# Nanobody replacements against a Cytobacillus transcriptional regulator

Target, a transcriptional regulator from Cytobacillus: MTAIKHDVFQAIADPTRRHVLQLLSKEELSIAAISAYFPISRTAVVKHLHILSDANLVKSHRKGRENIYHINPEPLTEVSQWLHYYEQFWNNKLTKLKFIVENDKEE

Starting nanobody, numbered sequentially along the chain: QVQLVESGGGLAKPGGSLRLSCVATGTDFYPNFMGWYRQAPGKDRELVAEIITERKINYADSVKGRFTISRDDAKNAVYLQMSDLKSEDTAVYYCNIFTDTYEDGEIYFYDYWGQGTRVTVSS

The predicted pose of the binder on its target:
């Protein structure tokens, strides 16, 4: 597969990219508006948006003469599933739920 | 298509002033970033000033306090007021507009450049 996107875990590893996602979860913003929140260069903003877009975490659409970015949370489902898999080692949630269901029927 | 027309360059003495102007035509997009870069002989092109909004402006350290950038969205124009000119400010100054588009699930970034206007500072 030659169309491999950036890994969602790699995309969210950077604090600035997580902050960009947080901003976009609250409102849609142009690249100019996003840039205004951060004391970083235009080149750095462009790189962050490329990485987020390659991971399918942000999309944009034309609104009048502007290009407006918004969050796409679907790839975060993979992160949620990854965390859920490991939670079973500490919380025993699946084992506890199975036990409760099976024993409630006998009582 | 997109054309950037620069004016206002020329010869100045140290301590003098010049005002550069750049008017953009043929833009079907909002110019998110407008700015000025310069290139002295034998050096790389460098950012001088960039204006995103009236509240978000970036200057090179070498020009802070001496140069002022502004934009006029009604005229689709960007200006650079240069004061207290020094010999190291001698360069070709280029107007820049930067924008982005979204097509087929991909983001594309574009820079547009003027032809440049010469600024020479010498006694």
């Amino acid at each position: 597969m030659t169309a491999i996107k950036h890994d969602v875990f790699q995309a969210i590893a950077d604090p600035t990219r997580r902050h960009v996602l947080q901003l976009l979860s609250k409102e849609e913003l142009s690249i100019a508006a996003i840039s205004a929140y951060f004391p970083i260069s235009r080149t750095a903003v462009v790189k962050h948006l490329h990485i987020l877009s390659d991971a399918n975490l942000v999309k944009s659409h034309r609104k009048g003469r502007e290009n407006i970015y918004h969050i796409n949370p679907e790839p975060l489902t993979e992160v949620s599933q990854w965390l859920h898999y490991y939670e079973q080692f500490w919380n025993n949630k699946l084992t506890k739920l199975k036990f409760i269901v099976e024993n409630d029927k006998e009582e | 298509q997109v054309q950037l027309v620069e004016s206002g360059g020329g010869l100045a003495k140290p301590g003098g002033s010049l005002r550069l102007s750049c008017v953009a035509t043929g833009t079907d997009f909002y110019p998110n970033f407008m700015g000025w870069y310069r290139q002295a002989p034998g050096k790389d092109r460098e950012l001088v000033a960039e204006i995103i909004t009236e509240r978000k402006i970036n200057y090179a350290d070498s020009v802070k306090g001496r140069f002022t950038i502004s934009r006029d969205d009604a005229k689709n124009a960007v200006y650079l007021q240069m004061s207290d000119l020094k010999s190291e400010d001698t360069a070709v100054y280029y107007c820049n507009i930067f924008t982005d588009t979204y097509e087929d699930g991909e983001i594309y970034f574009y820079d547009y450049w003027g032809q440049g206007t010469r600024v020479t500072v010498s006694s």

Nothing here was measured in the laboratory: all structures and effects on binding are computed predictions.

## Round 1

How do the nanobody replacements T27Y in CDR1 and E106K in CDR3 compare with the starting design?

Prediction: The pair is predicted to boost binding and becomes the reference, the best design so far. E106 sat near the target's D54, another negative charge, so lysine plausibly relieves repulsion, though it only grazes target S53. Position 27 brushes target R65 before and after, while nanobody D28 gains a salt bridge to target R62. Neither replacement can be credited alone.

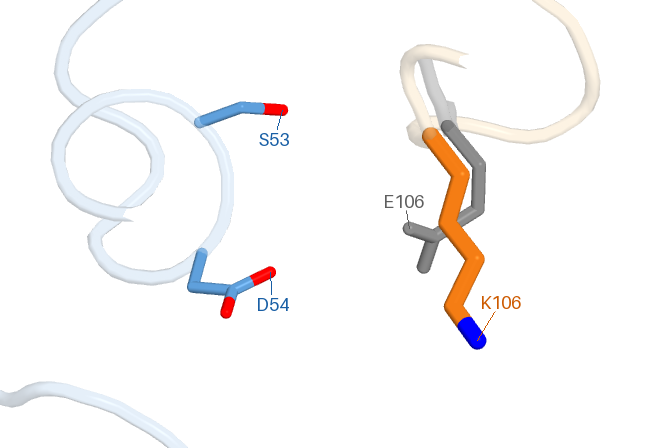
E106K beside target S53 and D54, with the old side chain gray, the new one orange and target residues blue. These views use one predicted model apiece and draw its polar contacts as dashes; the discussion ignores those that don't recur across predictions.

## Round 2

What happens with N32W in CDR1 and D100M in CDR3?

Prediction: Binding is predicted to diminish sharply, so the reference stays. N32 rested against target I31, while D100 touched I31 and hydrogen-bonded to target N67 and Y69. The variant has no reliable pose. Tryptophan may be too bulky, and methionine cannot reproduce aspartate's hydrogen bonds.

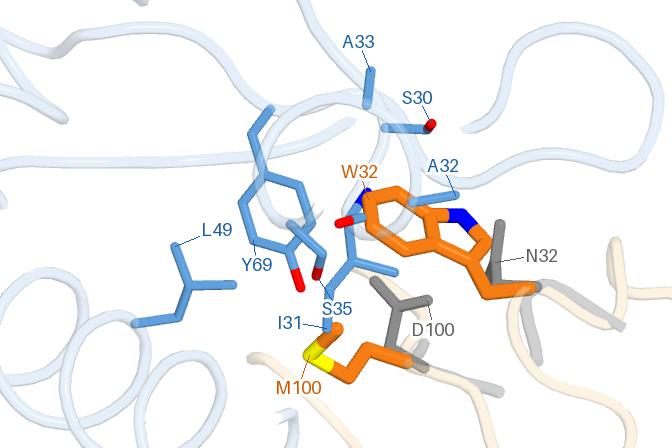
N32W and D100M laid onto the earlier pose, near target I31, A32 and Y69.

## Round 3

What do F29L in CDR1 and F98W in CDR3 do?

Prediction: They are predicted to diminish binding greatly and are dropped. F29 bonded to target R65 through its backbone, and F98 lay against target R42 and V46. No binding arrangement is now clear. The larger ring may crowd that surface, or leucine may support CDR1 less well.

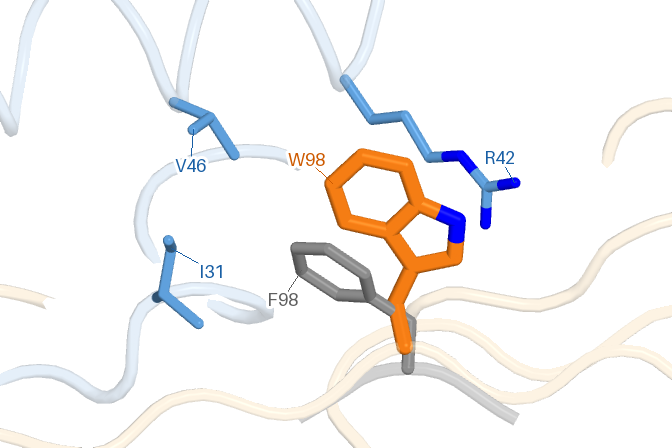
F98W with target I31, R42 and V46.

## Round 4

How does CDR1 respond to Y30R and P31G?

Prediction: A steep predicted drop in binding rules the pair out. Y30 shared a backbone hydrogen bond with target R65 and leaned on R65 and E66, while P31 skimmed R65. The variant cannot be placed confidently. Arginine might repel R65, and glycine might loosen a loop that proline stiffened.

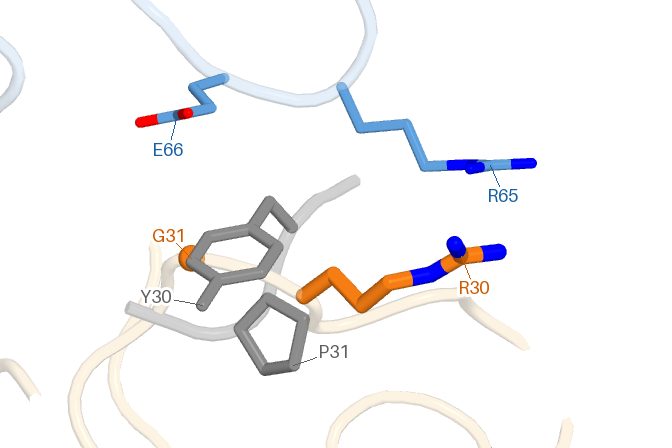
Y30R and P31G beside target R65 and E66.

## Round 5

What follows from Y102R and G105Y, both in CDR3?

Prediction: These are predicted to diminish binding, leaving the reference in place. Y102 lay along target K59 and S60, whereas arginine hydrogen-bonds to the S60 backbone. Position 105 goes from grazing target S53 to having no stable contact. Nanobody E50 gains a salt bridge to target R42, apparently too little compensation.

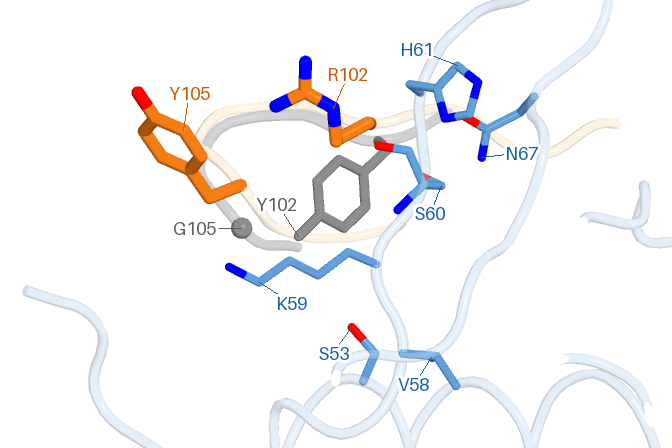
Y102R and G105Y with target S53, K59 and S60.

## Round 6

What about Y102I alone in CDR3?

Prediction: Isoleucine is predicted to diminish binding and is not kept. It leaves target K59 and contacts S60, H61 and N67. Nanobody D100 trades its side-chain bond to N67 for a backbone one, and nanobody I107 loses target S53, although nanobody K56 gains a bond to the target's S35 backbone. A flat ring may seat CDR3 better than a branched chain.

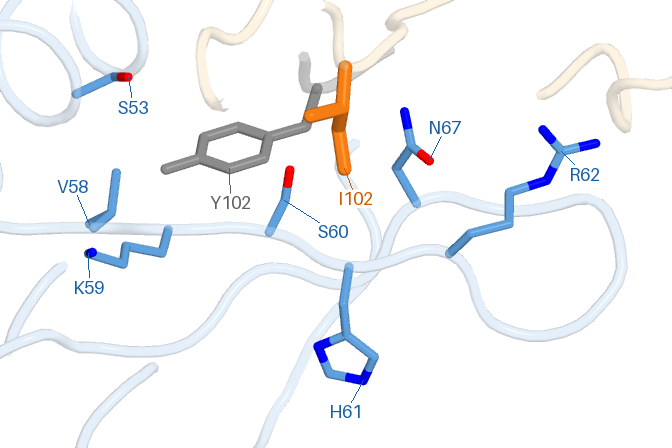
Y102I with target K59, S60, H61 and N67.

## Round 7

How do Y30L and F33Y in CDR1 fare?

Prediction: Together they are predicted to boost binding, making this the new reference. L30 preserves the backbone bond to target R65 and the contacts with R65 and E66, so a ring seems unnecessary there. Y33 leaves target I31, stays against S35 and R42, and adds a hydrogen bond to S35, as its hydroxyl allows.

Nanobody N32, E50 and D73 also gain polar contacts with target A32, R42 and R65, respectively, while D100 packs less against target N67. The benefit cannot be assigned to either replacement alone.

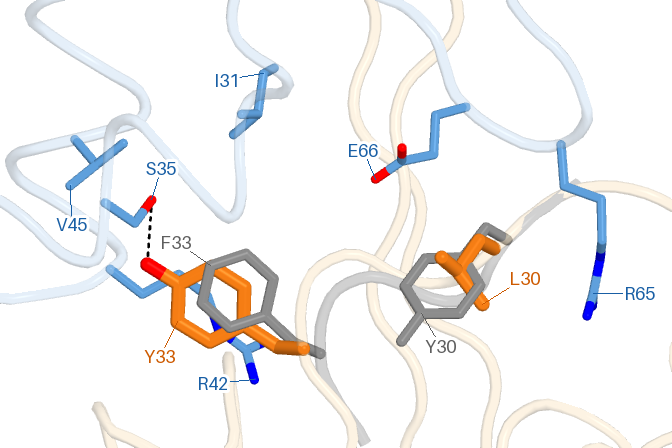
F33Y and Y30L with target S35, R42, R65 and E66.

## Round 8

What is the effect of T53N in CDR2 with F109L in CDR3?

Prediction: The combination is predicted to diminish binding severely and is discarded. T53 only skimmed target A32 and A36, but F109 covered target I31, V46, L49 and H50. No dependable pose remains. Leucine may underfill that largely hydrophobic patch, though T53N could also contribute.

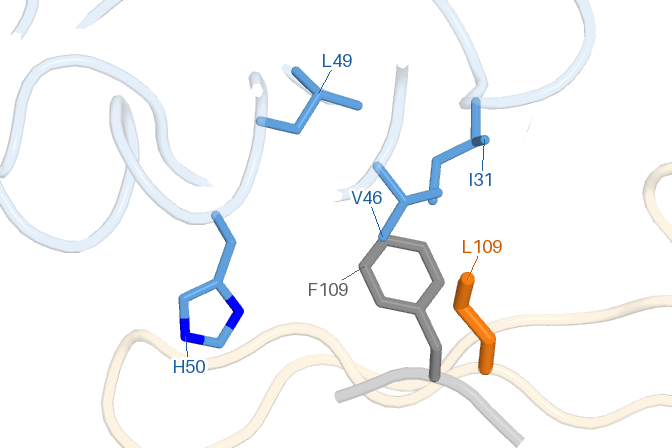
F109L with target I31, V46, L49 and H50.

## Round 9

What does I52V do in CDR2?

Prediction: Valine is predicted to boost binding and joins the reference. I52 touched target A32 and S35, while V52 touches only A32. Nanobody K56 now packs against and hydrogen-bonds to S35, and also bonds to the target's I40 backbone. Removing one carbon probably makes room for the lysine.

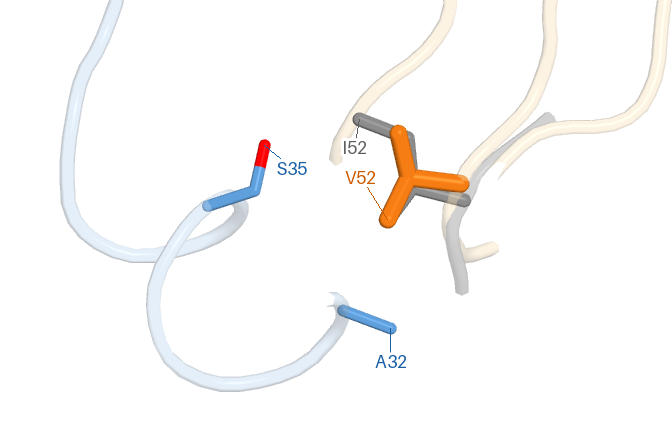
I52V beside target A32 and S35.

## Round 10

How do D28E in CDR1 and T53I in CDR2 affect the design?

Prediction: Predicted binding diminishes greatly, and neither is retained. D28 held target R62 through a salt bridge and a backbone hydrogen bond, while T53 grazed target A36. The variant's placement is uncertain. Glutamate keeps the charge but may reach too far, or isoleucine may fit poorly.

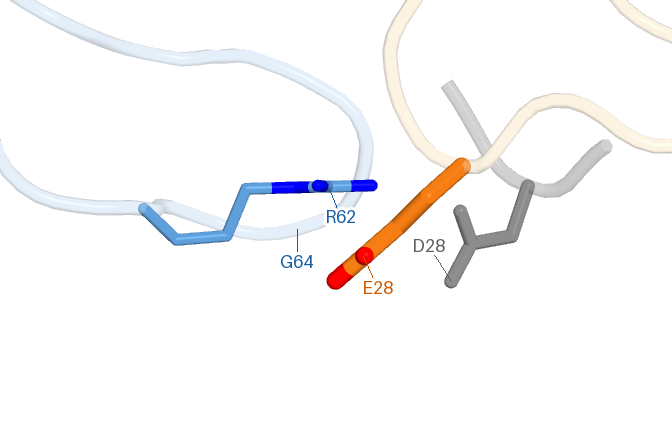
D28E laid onto the earlier pose, near target R62 and G64.

## Round 11

What happens with I107V in CDR3?

Prediction: Binding is predicted to stay about the same, and the reference keeps I107. Valine retains contact with target L49 and S53, gains H50, and loses Y69 and the backbone bond to S53. Either branched hydrophobic residue seems to serve.

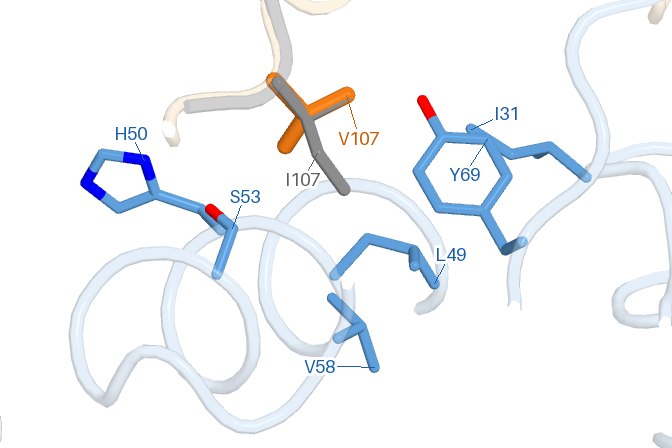
I107V with target L49, H50, S53 and Y69.

## Round 12

How does Y102R in CDR3 fare by itself?

Prediction: It is predicted to diminish binding sharply, so tyrosine stays. Y102 bonded to the target's V58 backbone and lay on K59 and S60, but arginine engages only S60. Nanobody N32 loses its bond to target A32, and I107 loses target L49 and S53, though D100 regains packing on target N67. As with isoleucine, losing the ring may unsettle CDR3, and the positive charge may sit poorly beside K59.

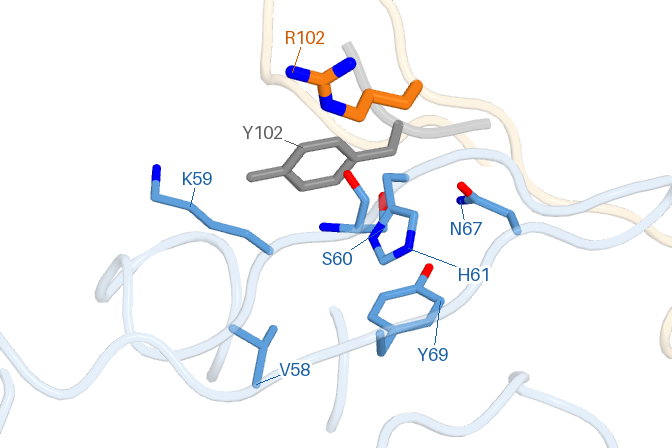
Y102R with target V58, K59 and S60.

## Round 13

What comes of Y27T in CDR1 and D100V in CDR3?

Prediction: A large predicted loss of binding leaves the reference unchanged. Y27 merely brushed target R65, whereas D100 contacted target I31 and hydrogen-bonded to N67 and Y69. There is no trustworthy pose. The starting design accommodated T27, so suspicion falls on nonpolar valine, although it is not tried alone.

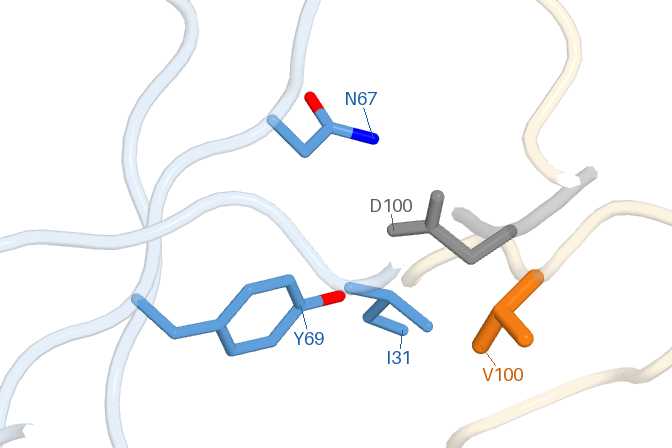
D100V laid onto the earlier pose, near target I31, N67 and Y69.

## Round 14

What do Y27Q in CDR1 and K56R in CDR2 bring?

Prediction: They are predicted to diminish binding strongly and are set aside. Q27 loses the faint contact with target R65, while nanobody F29 gains one with target R62. R56 keeps lysine's contact with target A36 and its bonds to the F38 and I40 backbones, but loses every link to S35. Arginine's broad tip may fit less well than lysine's compact one, though Y27Q may share responsibility.

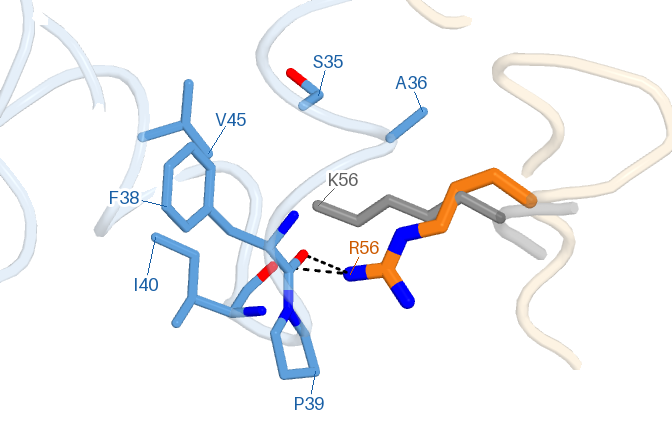
K56R with target S35, A36, F38 and I40.

## Round 15

How does F109Y in CDR3 compare with the reference?

Prediction: This single replacement is predicted to diminish binding greatly, so F109 remains. Tyrosine keeps target I31 and V46 but loses L49 and H50. Nanobody Y102 also loses its bond to target V58, while D100 gains packing on target N67. The added hydroxyl probably suits this hydrophobic patch poorly and shifts the ring.

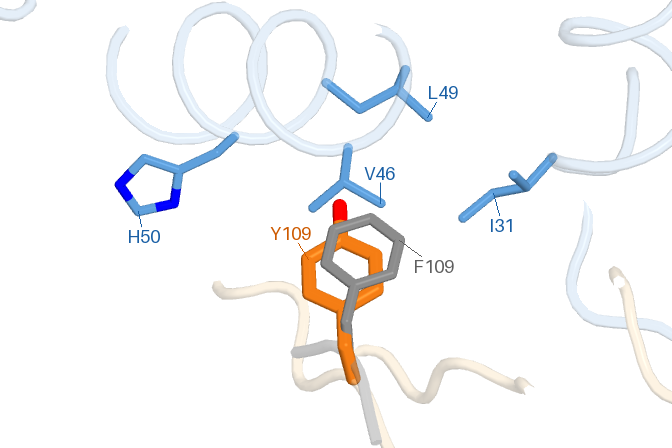
F109Y with target I31, V46, L49 and H50.

## Round 16

What results from Y33G in CDR1 and D100G in CDR3?

Prediction: Binding is predicted to diminish drastically, and the reference stands. Y33 bonded to target S35 and rested on R42, while D100 linked target I31, N67 and Y69. Glycine removes both side chains and adds flexibility, either of which could explain why no convincing pose emerges.

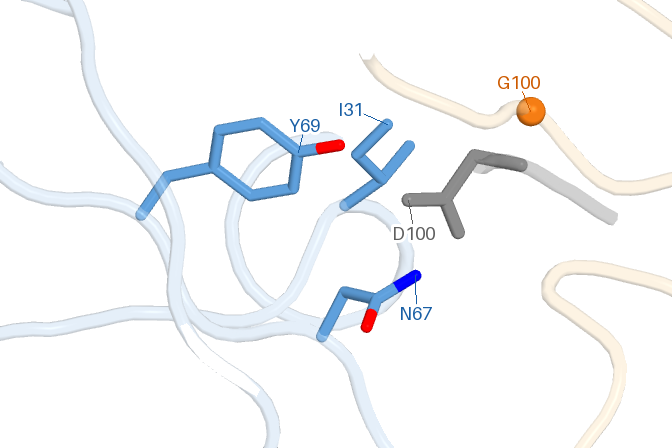
D100G laid onto the earlier pose, near target I31, N67 and Y69.

## Round 17

What is the result of F98Y and G105P in CDR3?

Prediction: The pair is predicted to diminish binding steeply and is not adopted. F98 lay on target R42 and V46, and the G105 backbone bonded to target S53. The pose is now unresolved. A hydroxyl may crowd position 98, or proline, which is rigid and lacks a backbone NH, may distort the loop.

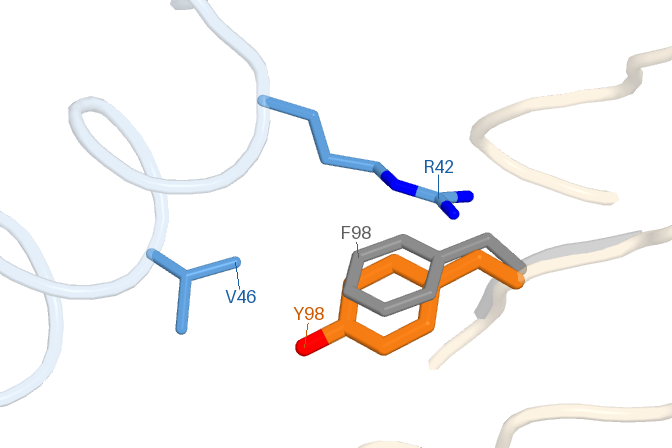
F98Y laid onto the earlier pose, near target R42 and V46.

## What this target wants from a binder

The best design comes from round 9 and carries T27Y, Y30L, F33Y, I52V and E106K: QVQLVESGGGLAKPGGSLRLSCVATGYDFLPNYMGWYRQAPGKDRELVAEIVTERKINYADSVKGRFTISRDDAKNAVYLQMSDLKSEDTAVYYCNIFTDTYEDGKIYFYDYWGQGTRVTVSS

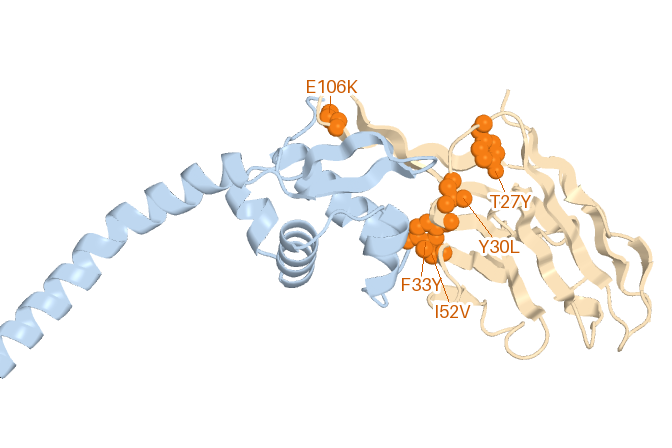
The final complex, with the target pale blue, the nanobody pale orange and side chains that differ from the start as orange spheres.

This design has a confidently modelled interface and is predicted to bind far better than the start.

The predictions favor hydrophobic cover for target I31, V46 and L49, supplied by nanobody F109 and F98, with isoleucine or valine at 107. Tyrosine at 102 suits the target strand from V58 to S60. Around target S35, they favor a small hydrophobic residue at nanobody position 52, alongside Y33 and K56 as hydrogen-bonding partners.

Elsewhere, the favored design matches polarity and charge. Nanobody D100 bonds to target N67 and Y69, and D28 pairs with target R62. Nanobody D111, Y37 and N96 surround target R42, while the CDR1 backbone holds target R65.

The clearest predicted liabilities are tyrosine at nanobody position 109 and arginine or isoleucine at 102. Paired replacements also suggest, less firmly, avoiding negative charge near target D54, larger rings at 98, arginine at 56 and loss of aspartate at 100.